Student: This site mixes greasy leucines, prolines and a phenylalanine with charged and polar groups, across helices and loops. How does a nanobody cover the hydrocarbon while accommodating the charges?

The target is a flagellar protein from Bacilli: MNQLQTVFDITVEMKQILDKDISSNEREATIEQLNNLLLQREPFLEQLTPPFSEQEDLLGKKLVLLNQEVQHLMDQLFSTLKTEIKQMNRQKKSNKNYTNPYHNVHVMDGMYLDKKK

The starting nanobody is: QVQLVESGGGSVQAGGSLRLSCVASGDTSNIYVVGWFRQAPGKEREGVAALYTFLGVTYYADSVKGRFTVSLDNAKNTVYLQMNSLKPEDTALYYCAASSNFGGDVLDRNDYDYWGQGTQVTVSA

Folding the sequences together gives this model.
Amino acid sequence: MNQLQTVFDITVEMKQILDKDISSNEREATIEQLNNLLLQREPFLEQLTPPFSEQEDLLGKKLVLLNQEVQHLMDQLFSTLKTEIKQMNRQKKSNKNYTNPYHNVHVMDGMYLDKKK
Amino acid sequence: QVQLVESGGGSVQAGGSLRLSCVASGDTSNIYVVGWFRQAPGKEREGVAALYTFLGVTYYADSVKGRFTVSLDNAKNTVYLQMNSLKPEDTALYYCAASSNFGGDVLDRNDYDYWGQGTQVTVSA
Repeated sequence: MNQLQTVFDITVEMKQILDKDISSNEREATIEQLNNLLLQREPFLEQLTPPFSEQEDLLGKKLVLLNQEVQHLMDQLFSTLKTEIKQMNRQKKSNKNYTNPYHNVHVMDGMYLDKKK
Repeated sequence: QVQLVESGGGSVQAGGSLRLSCVASGDTSNIYVVGWFRQAPGKEREGVAALYTFLGVTYYADSVKGRFTVSLDNAKNTVYLQMNSLKPEDTALYYCAASSNFGGDVLDRNDYDYWGQGTQVTVSA
């Protein structure tokens, strides 16, 4: 129960962060916070050891649903960021005299969240 | 409601590799665990490897740890068993199985609801 409960609690914390209204100037910090929680969660996932009890079966099914919702919300956050980058790039192309405001865009690509296994 | 079809079996010399595939069709929304089992002639069907499909956590029997790897391709609804450093003792009929329960023992055949027909793996000395 303790390892599975810890995974669940961290996932709840991720959900709470994602449920806030995340402004454009908060997105980078929010993504970093979520990445840190994913890193924190990973060892507890790896330590889950069957067999699981009936209580753990119920918690595990709740975790699967919560994790799917968290993944969906994270996908939406990244989609919003991609759209904003595209819109800023179109503004840059229409103004020949401005400096590239996204000279650090490749750093943002390195901040992708955990891959599905 | 779920159908499982294994493929990729064959004959190989000891030290060789094979990759088995298990394609799932039907309503897989409640499949929490997929397992690989094997049965050699005259022996009981035994658990080899398992994967929690939604969490990505894997488990292996001691006899295959470090040699076998289970993985999932969600886009293809396919679970793979990569078998490296094969031994004659790995010769068996290999089965894919799926469970609609999160709990239980993932290497226990009695905790699985759906089964494929099996694919033969033969490892010669």

Tutor: We can compare each candidate with the parent, the best design so far. All structures and binding changes here are a model's predictions, not observations. Numbering runs sequentially along each chain, without an antibody scheme.

Initially, the binder's F102 in CDR3 lies against target L4, F52, D57, G60 and V64. From CDR2, F54, L55 and V57 meet target V64, L63 and L45 respectively, while Y59 hydrogen-bonds to the target's L48 backbone.

Student: What does N101→D do in CDR3?

Tutor: Predicted affinity increases, making this the parent. The asparagine only grazes target D57 and K61, and the aspartate puts a like charge near D57, which should be unfavorable. Binder G103 gains a backbone hydrogen bond with target F52, but F102 loses its own to D57, along with its L4 contact. These changes don't clearly explain the gain.

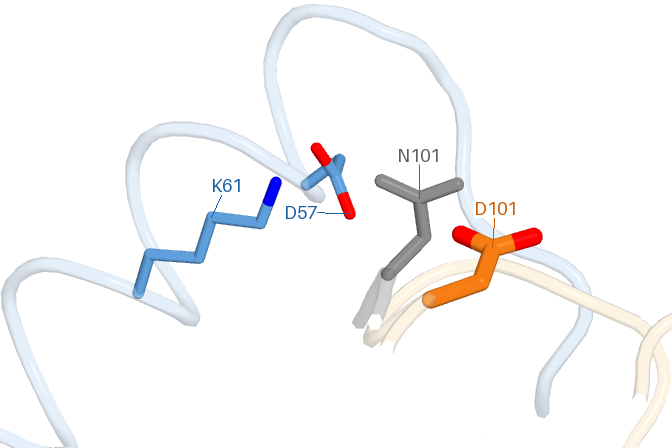
N101→D beside target D57 and K61, with the old side chain gray, the new one orange and target residues blue. The close-ups each come from a single predicted structure, whose polar contacts are dashed; the text counts only contacts that most of the models share.

Student: And D101→E, F102→Y and D105→L together?

Tutor: That candidate scores far below the parent, and the model cannot place it reliably. Adding a hydroxyl to F102 may disturb its fit against target F52, G60 and V64, but either accompanying CDR3 mutation could be responsible.

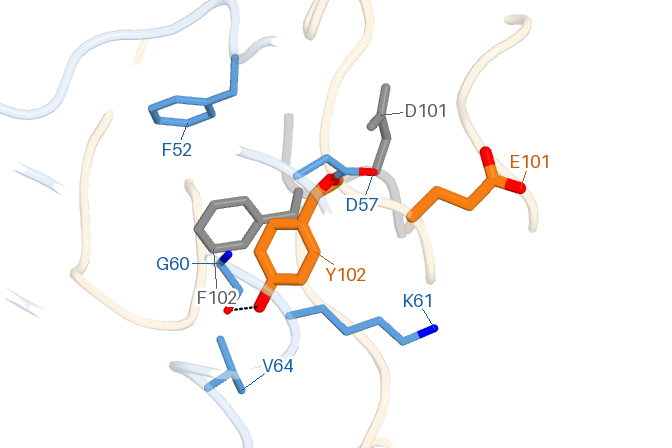
F102→Y and D101→E with target F52, D57, G60, K61 and V64.

Student: What about Y32→K in CDR1, with V57→I and Y59→W in CDR2?

Tutor: They are predicted to impair binding severely, leaving no trustworthy pose. All replace contact residues: Y32 rests on target K61 and V64, V57 on L45, and Y59 on L48 and P50. Lysine might repel K61, and tryptophan lacks tyrosine's hydrogen-bonding hydroxyl, but the effects can't be separated.

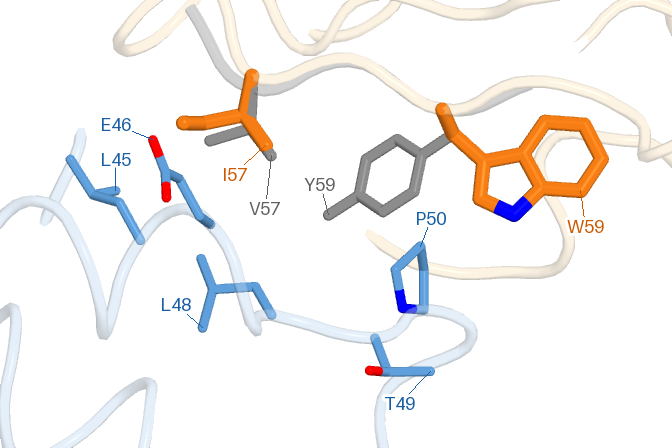
Y59→W and V57→I overlaid on the parent's pose, near target L45, L48 and P50.

Student: How do F54→N, T58→K and S100→V fare?

Tutor: They are expected to enhance affinity, and all carry forward. At CDR2 position 54, phenylalanine contacts target V64 and Q68 and bonds to N67 through its backbone. Asparagine keeps V64 and hydrogen-bonds to N67 with its side chain, plausibly suiting this polar stretch of helix. Binder K58 makes no lasting contact, and V100 just brushes target K61. The pose also shifts, easing D101 away from target D57 and bringing L55 onto target L45 and F102 back onto L4, so no single mutation earns the credit.

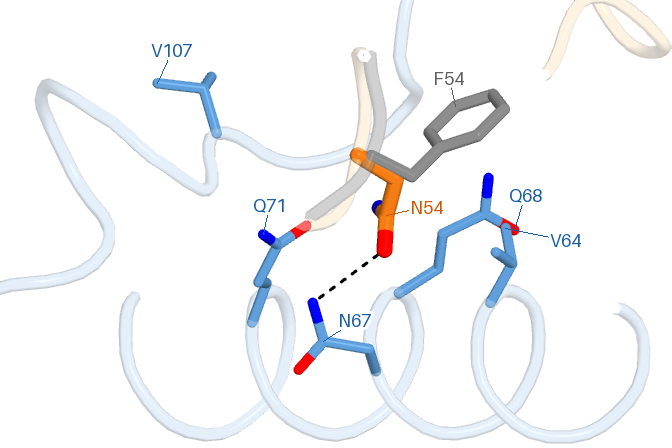
F54→N near target V64, N67 and Q68, with the old binder overlaid on the new pose.

Student: Suppose we make Y32→M, Y52→E and G103→F.

Tutor: The binder is much less likely to bind, by the model, and its placement becomes uncertain. In the parent, G103's backbone bonds to target F52 and D57, an approach that a bulky ring could obstruct. The candidate also removes the ring lying on target K61 and V64 and puts a charge near target P50 and F52, so the cause is unresolved.

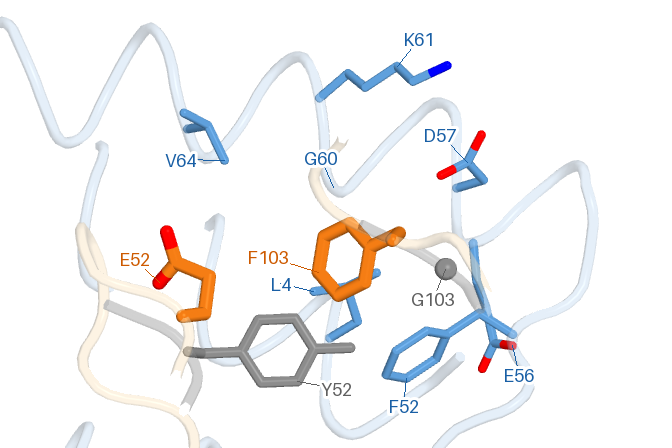
G103→F and Y52→E with target F52, D57 and neighboring residues.

Student: What happens with N30→S, N54→Q and V106→T?

Tutor: Predicted affinity is essentially unchanged, so the parent stays. Binder Q54 keeps target V64, bonds to N67 through its backbone and adds a hydrogen bond to Q68. T106 covers target P50 as valine does, and position 30 stays out of contact. The pose shifts and G103 loses its bond to target F52, so gains and losses may cancel.

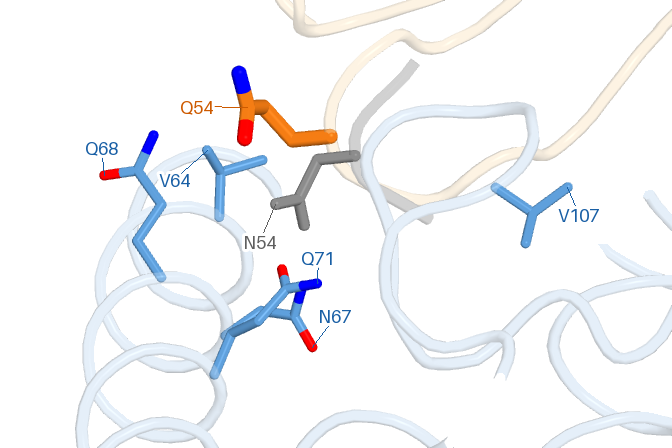
N54→Q beside target V64, N67 and Q68.

Student: And F102→I alone?

Tutor: It is expected to reduce affinity. In a shifted pose, isoleucine still touches target D57, G60 and K61, but gives up L4, F52, V64 and the backbone bond to D57. Hydrophobicity alone seems insufficient: the broad ring apparently reaches surfaces that a shorter, branched chain cannot.

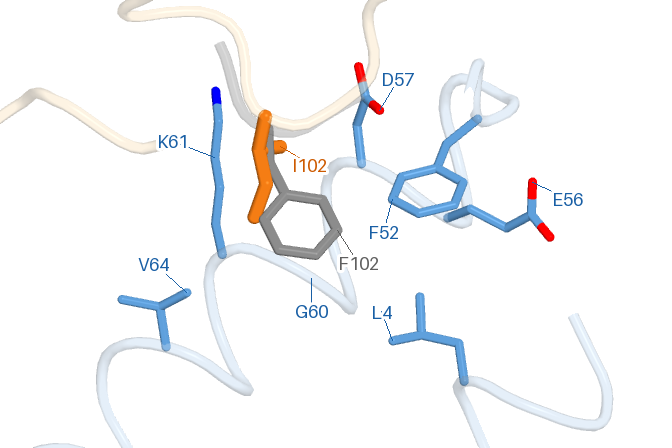
F102→I among target L4, F52, D57, G60, K61 and V64.

Student: What of I31→A in CDR1, with S99→T and G104→A in CDR3?

Tutor: This candidate scores above the parent and replaces it. Binder positions 31 and 99 have no persistent target contact before or after, and A104, like the glycine, only skims target P50 and P51. The pose moves, bringing K58 against target K117 and D101 back near target D57. The mutations may shape the loops, but their own contacts don't account for the gain.

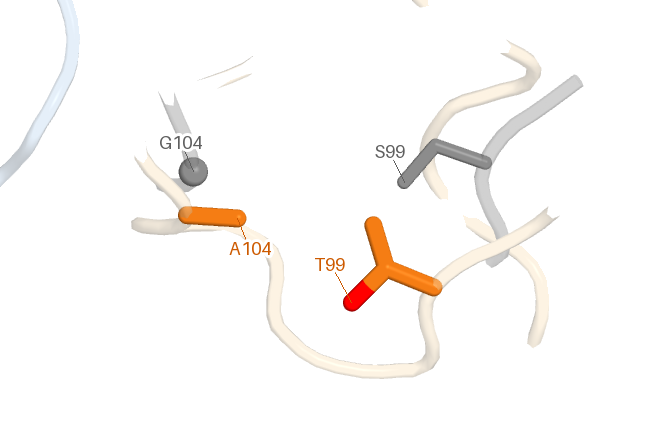
G104→A and S99→T, with no target residue close enough to draw.

Student: How about T53→S, K58→Y and F102→M?

Tutor: Predicted affinity decreases sharply, with no dependable pose. Flexible methionine may be a poor substitute for F102's flat ring, consistent with the isoleucine result. However, the candidate also replaces the lysine touching target K117 and changes the noncontacting T53, so methionine isn't isolated.

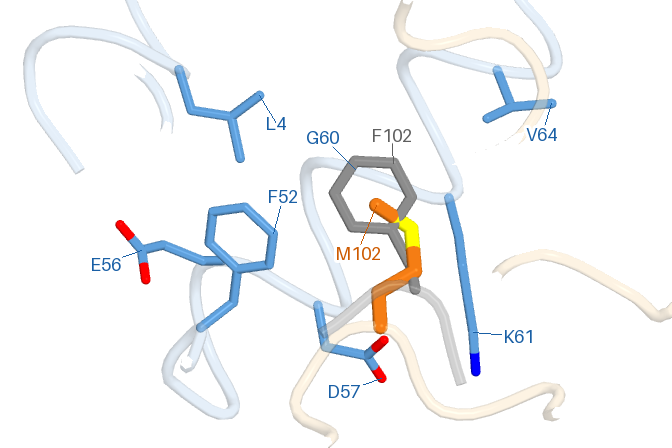
F102→M with target L4, F52, D57, G60 and V64.

Student: What comes of Y52→W, G56→D and D105→N?

Tutor: Together they are predicted to impair binding greatly. Binder W52 packs against target P50 and F52, which tyrosine hardly reaches, and D56 grazes target K115. But the pose shifts, N105 makes less contact with target P51 than aspartate does, K58 leaves target K117, and Y59 loses its hydrogen bond to L48. Better local packing may come at the expense of contacts elsewhere.

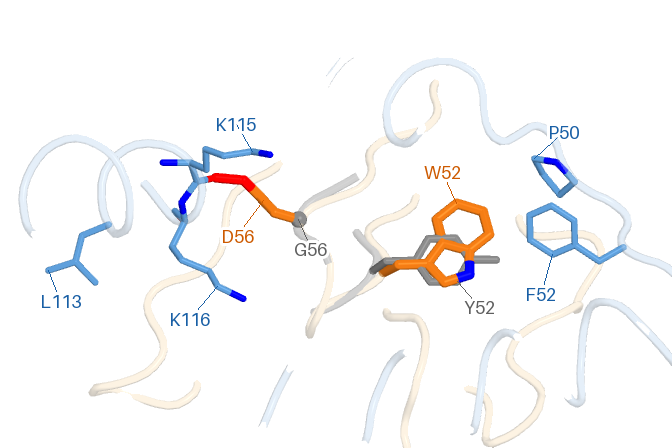
Y52→W and G56→D near target P50, F52 and K115.

Student: And A104→V by itself?

Tutor: It scores below the parent. Valine, like alanine, scarcely touches target P50 and P51. Binder D101 gains a salt bridge with target K61, but F102 loses its contact with that lysine and K58 leaves target K117. Perhaps the branched side chain strains CDR3; the new salt bridge doesn't compensate.

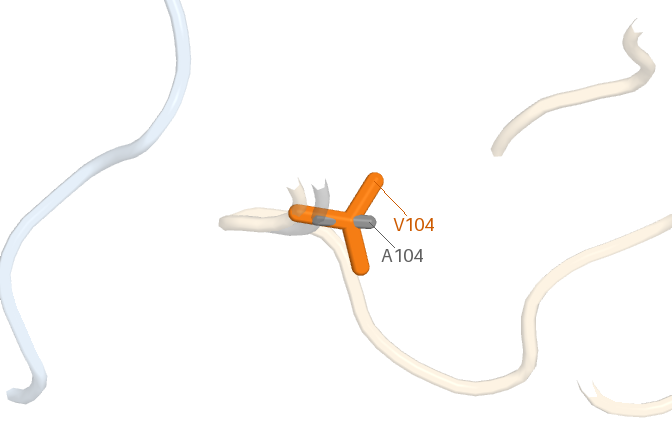
A104→V, with no target residue near enough to show.

Student: What do N54→I, G56→A and D105→R give?

Tutor: A candidate less likely to bind, by the model. Binder I54 lies against target V64, N67 and Q68 but lacks asparagine's hydrogen bond. A56 stays out of contact, and R105 rests on target P51 as aspartate does. In the shifted pose, F102 loses target L4 and its backbone bond to D57, and K58 loses target K117. Any of these losses could contribute.

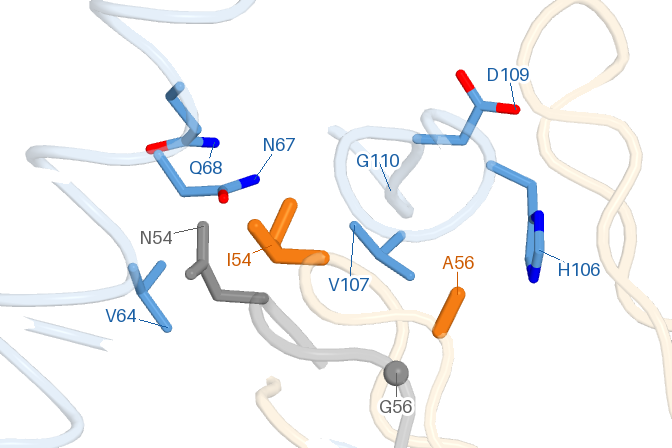
N54→I and G56→A with target V64, N67 and Q68.

Student: Could F102→R pair with target D57?

Tutor: It is expected to reduce affinity drastically, and no reliable pose emerges to show such a pair. The phenylalanine covers hydrophobic target L4, F52 and V64, beside positively charged K61. Burying arginine there is probably costly, even with an acid nearby.

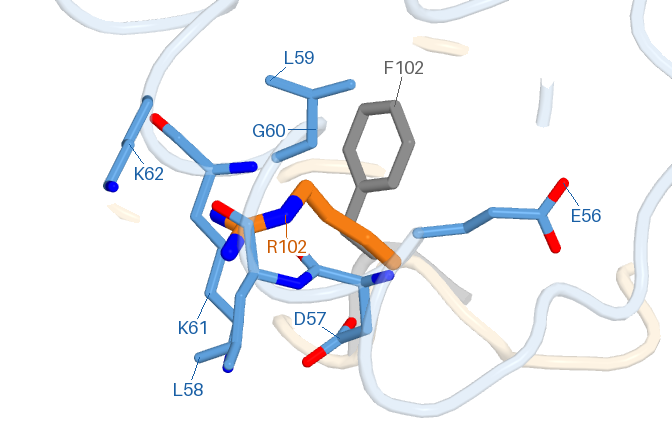
F102→R overlaid on the parent's pose, near target D57, G60 and K61.

Student: What about A104→Y, D105→M and V106→W?

Tutor: Predicted affinity falls steeply, and the model settles on no convincing arrangement. The parent's compact CDR3 residues lie along target P50 and P51. Larger ones may crowd those rigid prolines or distort the loop carrying F102, though no mutation can be singled out.

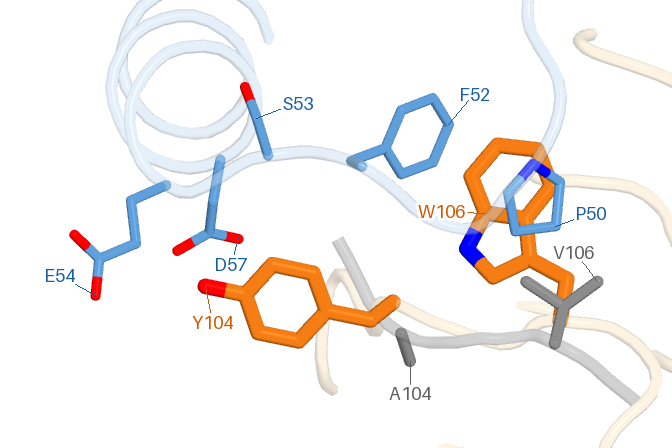
A104→Y and V106→W near target P50, F52 and D57.

Student: And N54→F, V57→L and D101→S?

Tutor: That scores about level with the parent, which stays. Binder F54 keeps target V64 without the N67 hydrogen bond, L57 adds target L48 to its L45 contact, and S101 removes the like charge beside target D57. Meanwhile L55 loses target L45 and K58 loses K117. The changes may offset each other, and asparagine at 54 appears dispensable in this combination.

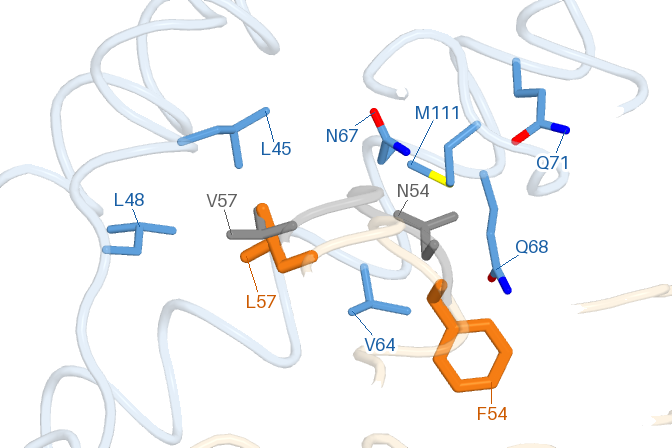
N54→F and V57→L with target L45, L48, V64 and N67.

Student: Which design is best overall?

Tutor: The one carrying I31→A, F54→N, T58→K, S99→T, S100→V, N101→D and G104→A. It scores far above the start, with a confidently predicted interface.

Its sequence is: QVQLVESGGGSVQAGGSLRLSCVASGDTSNAYVVGWFRQAPGKEREGVAALYTNLGVKYYADSVKGRFTVSLDNAKNTVYLQMNSLKPEDTALYYCAATVDFGADVLDRNDYDYWGQGTQVTVSA

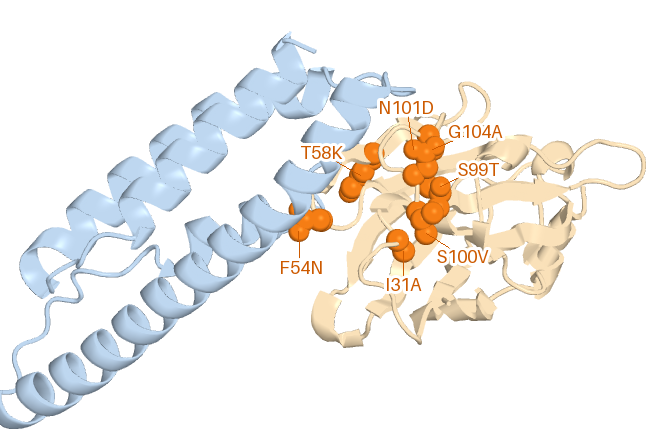
The final complex, with the target pale blue, the binder pale orange and side chains differing from the start as orange spheres.

Student: So what does this target want from a binder?

Tutor: The predictions most clearly favor phenylalanine at binder position 102, spanning target L4, F52, G60 and V64. Beside it, they retain G103, whose backbone bonds to target F52 and D57, and a small residue at 104. Aspartate scores above asparagine at 101, for unclear reasons.

Support for the rest comes from contacts and combined mutations. The favored design has Y32 on target K61 and V64, aliphatic residues at 55 and 57 over target L45, Y59 bonding to the L48 backbone, and a compact residue at 106 on target P50. Position 54 covers target V64 and accepts an amide or, in one combination, phenylalanine.

The predictions argue against arginine or isoleucine at 102, valine at 104, and loading the neighboring CDR3 positions with bulk. They also disfavor candidates that gain a local contact while loosening the hold of F102 or Y59.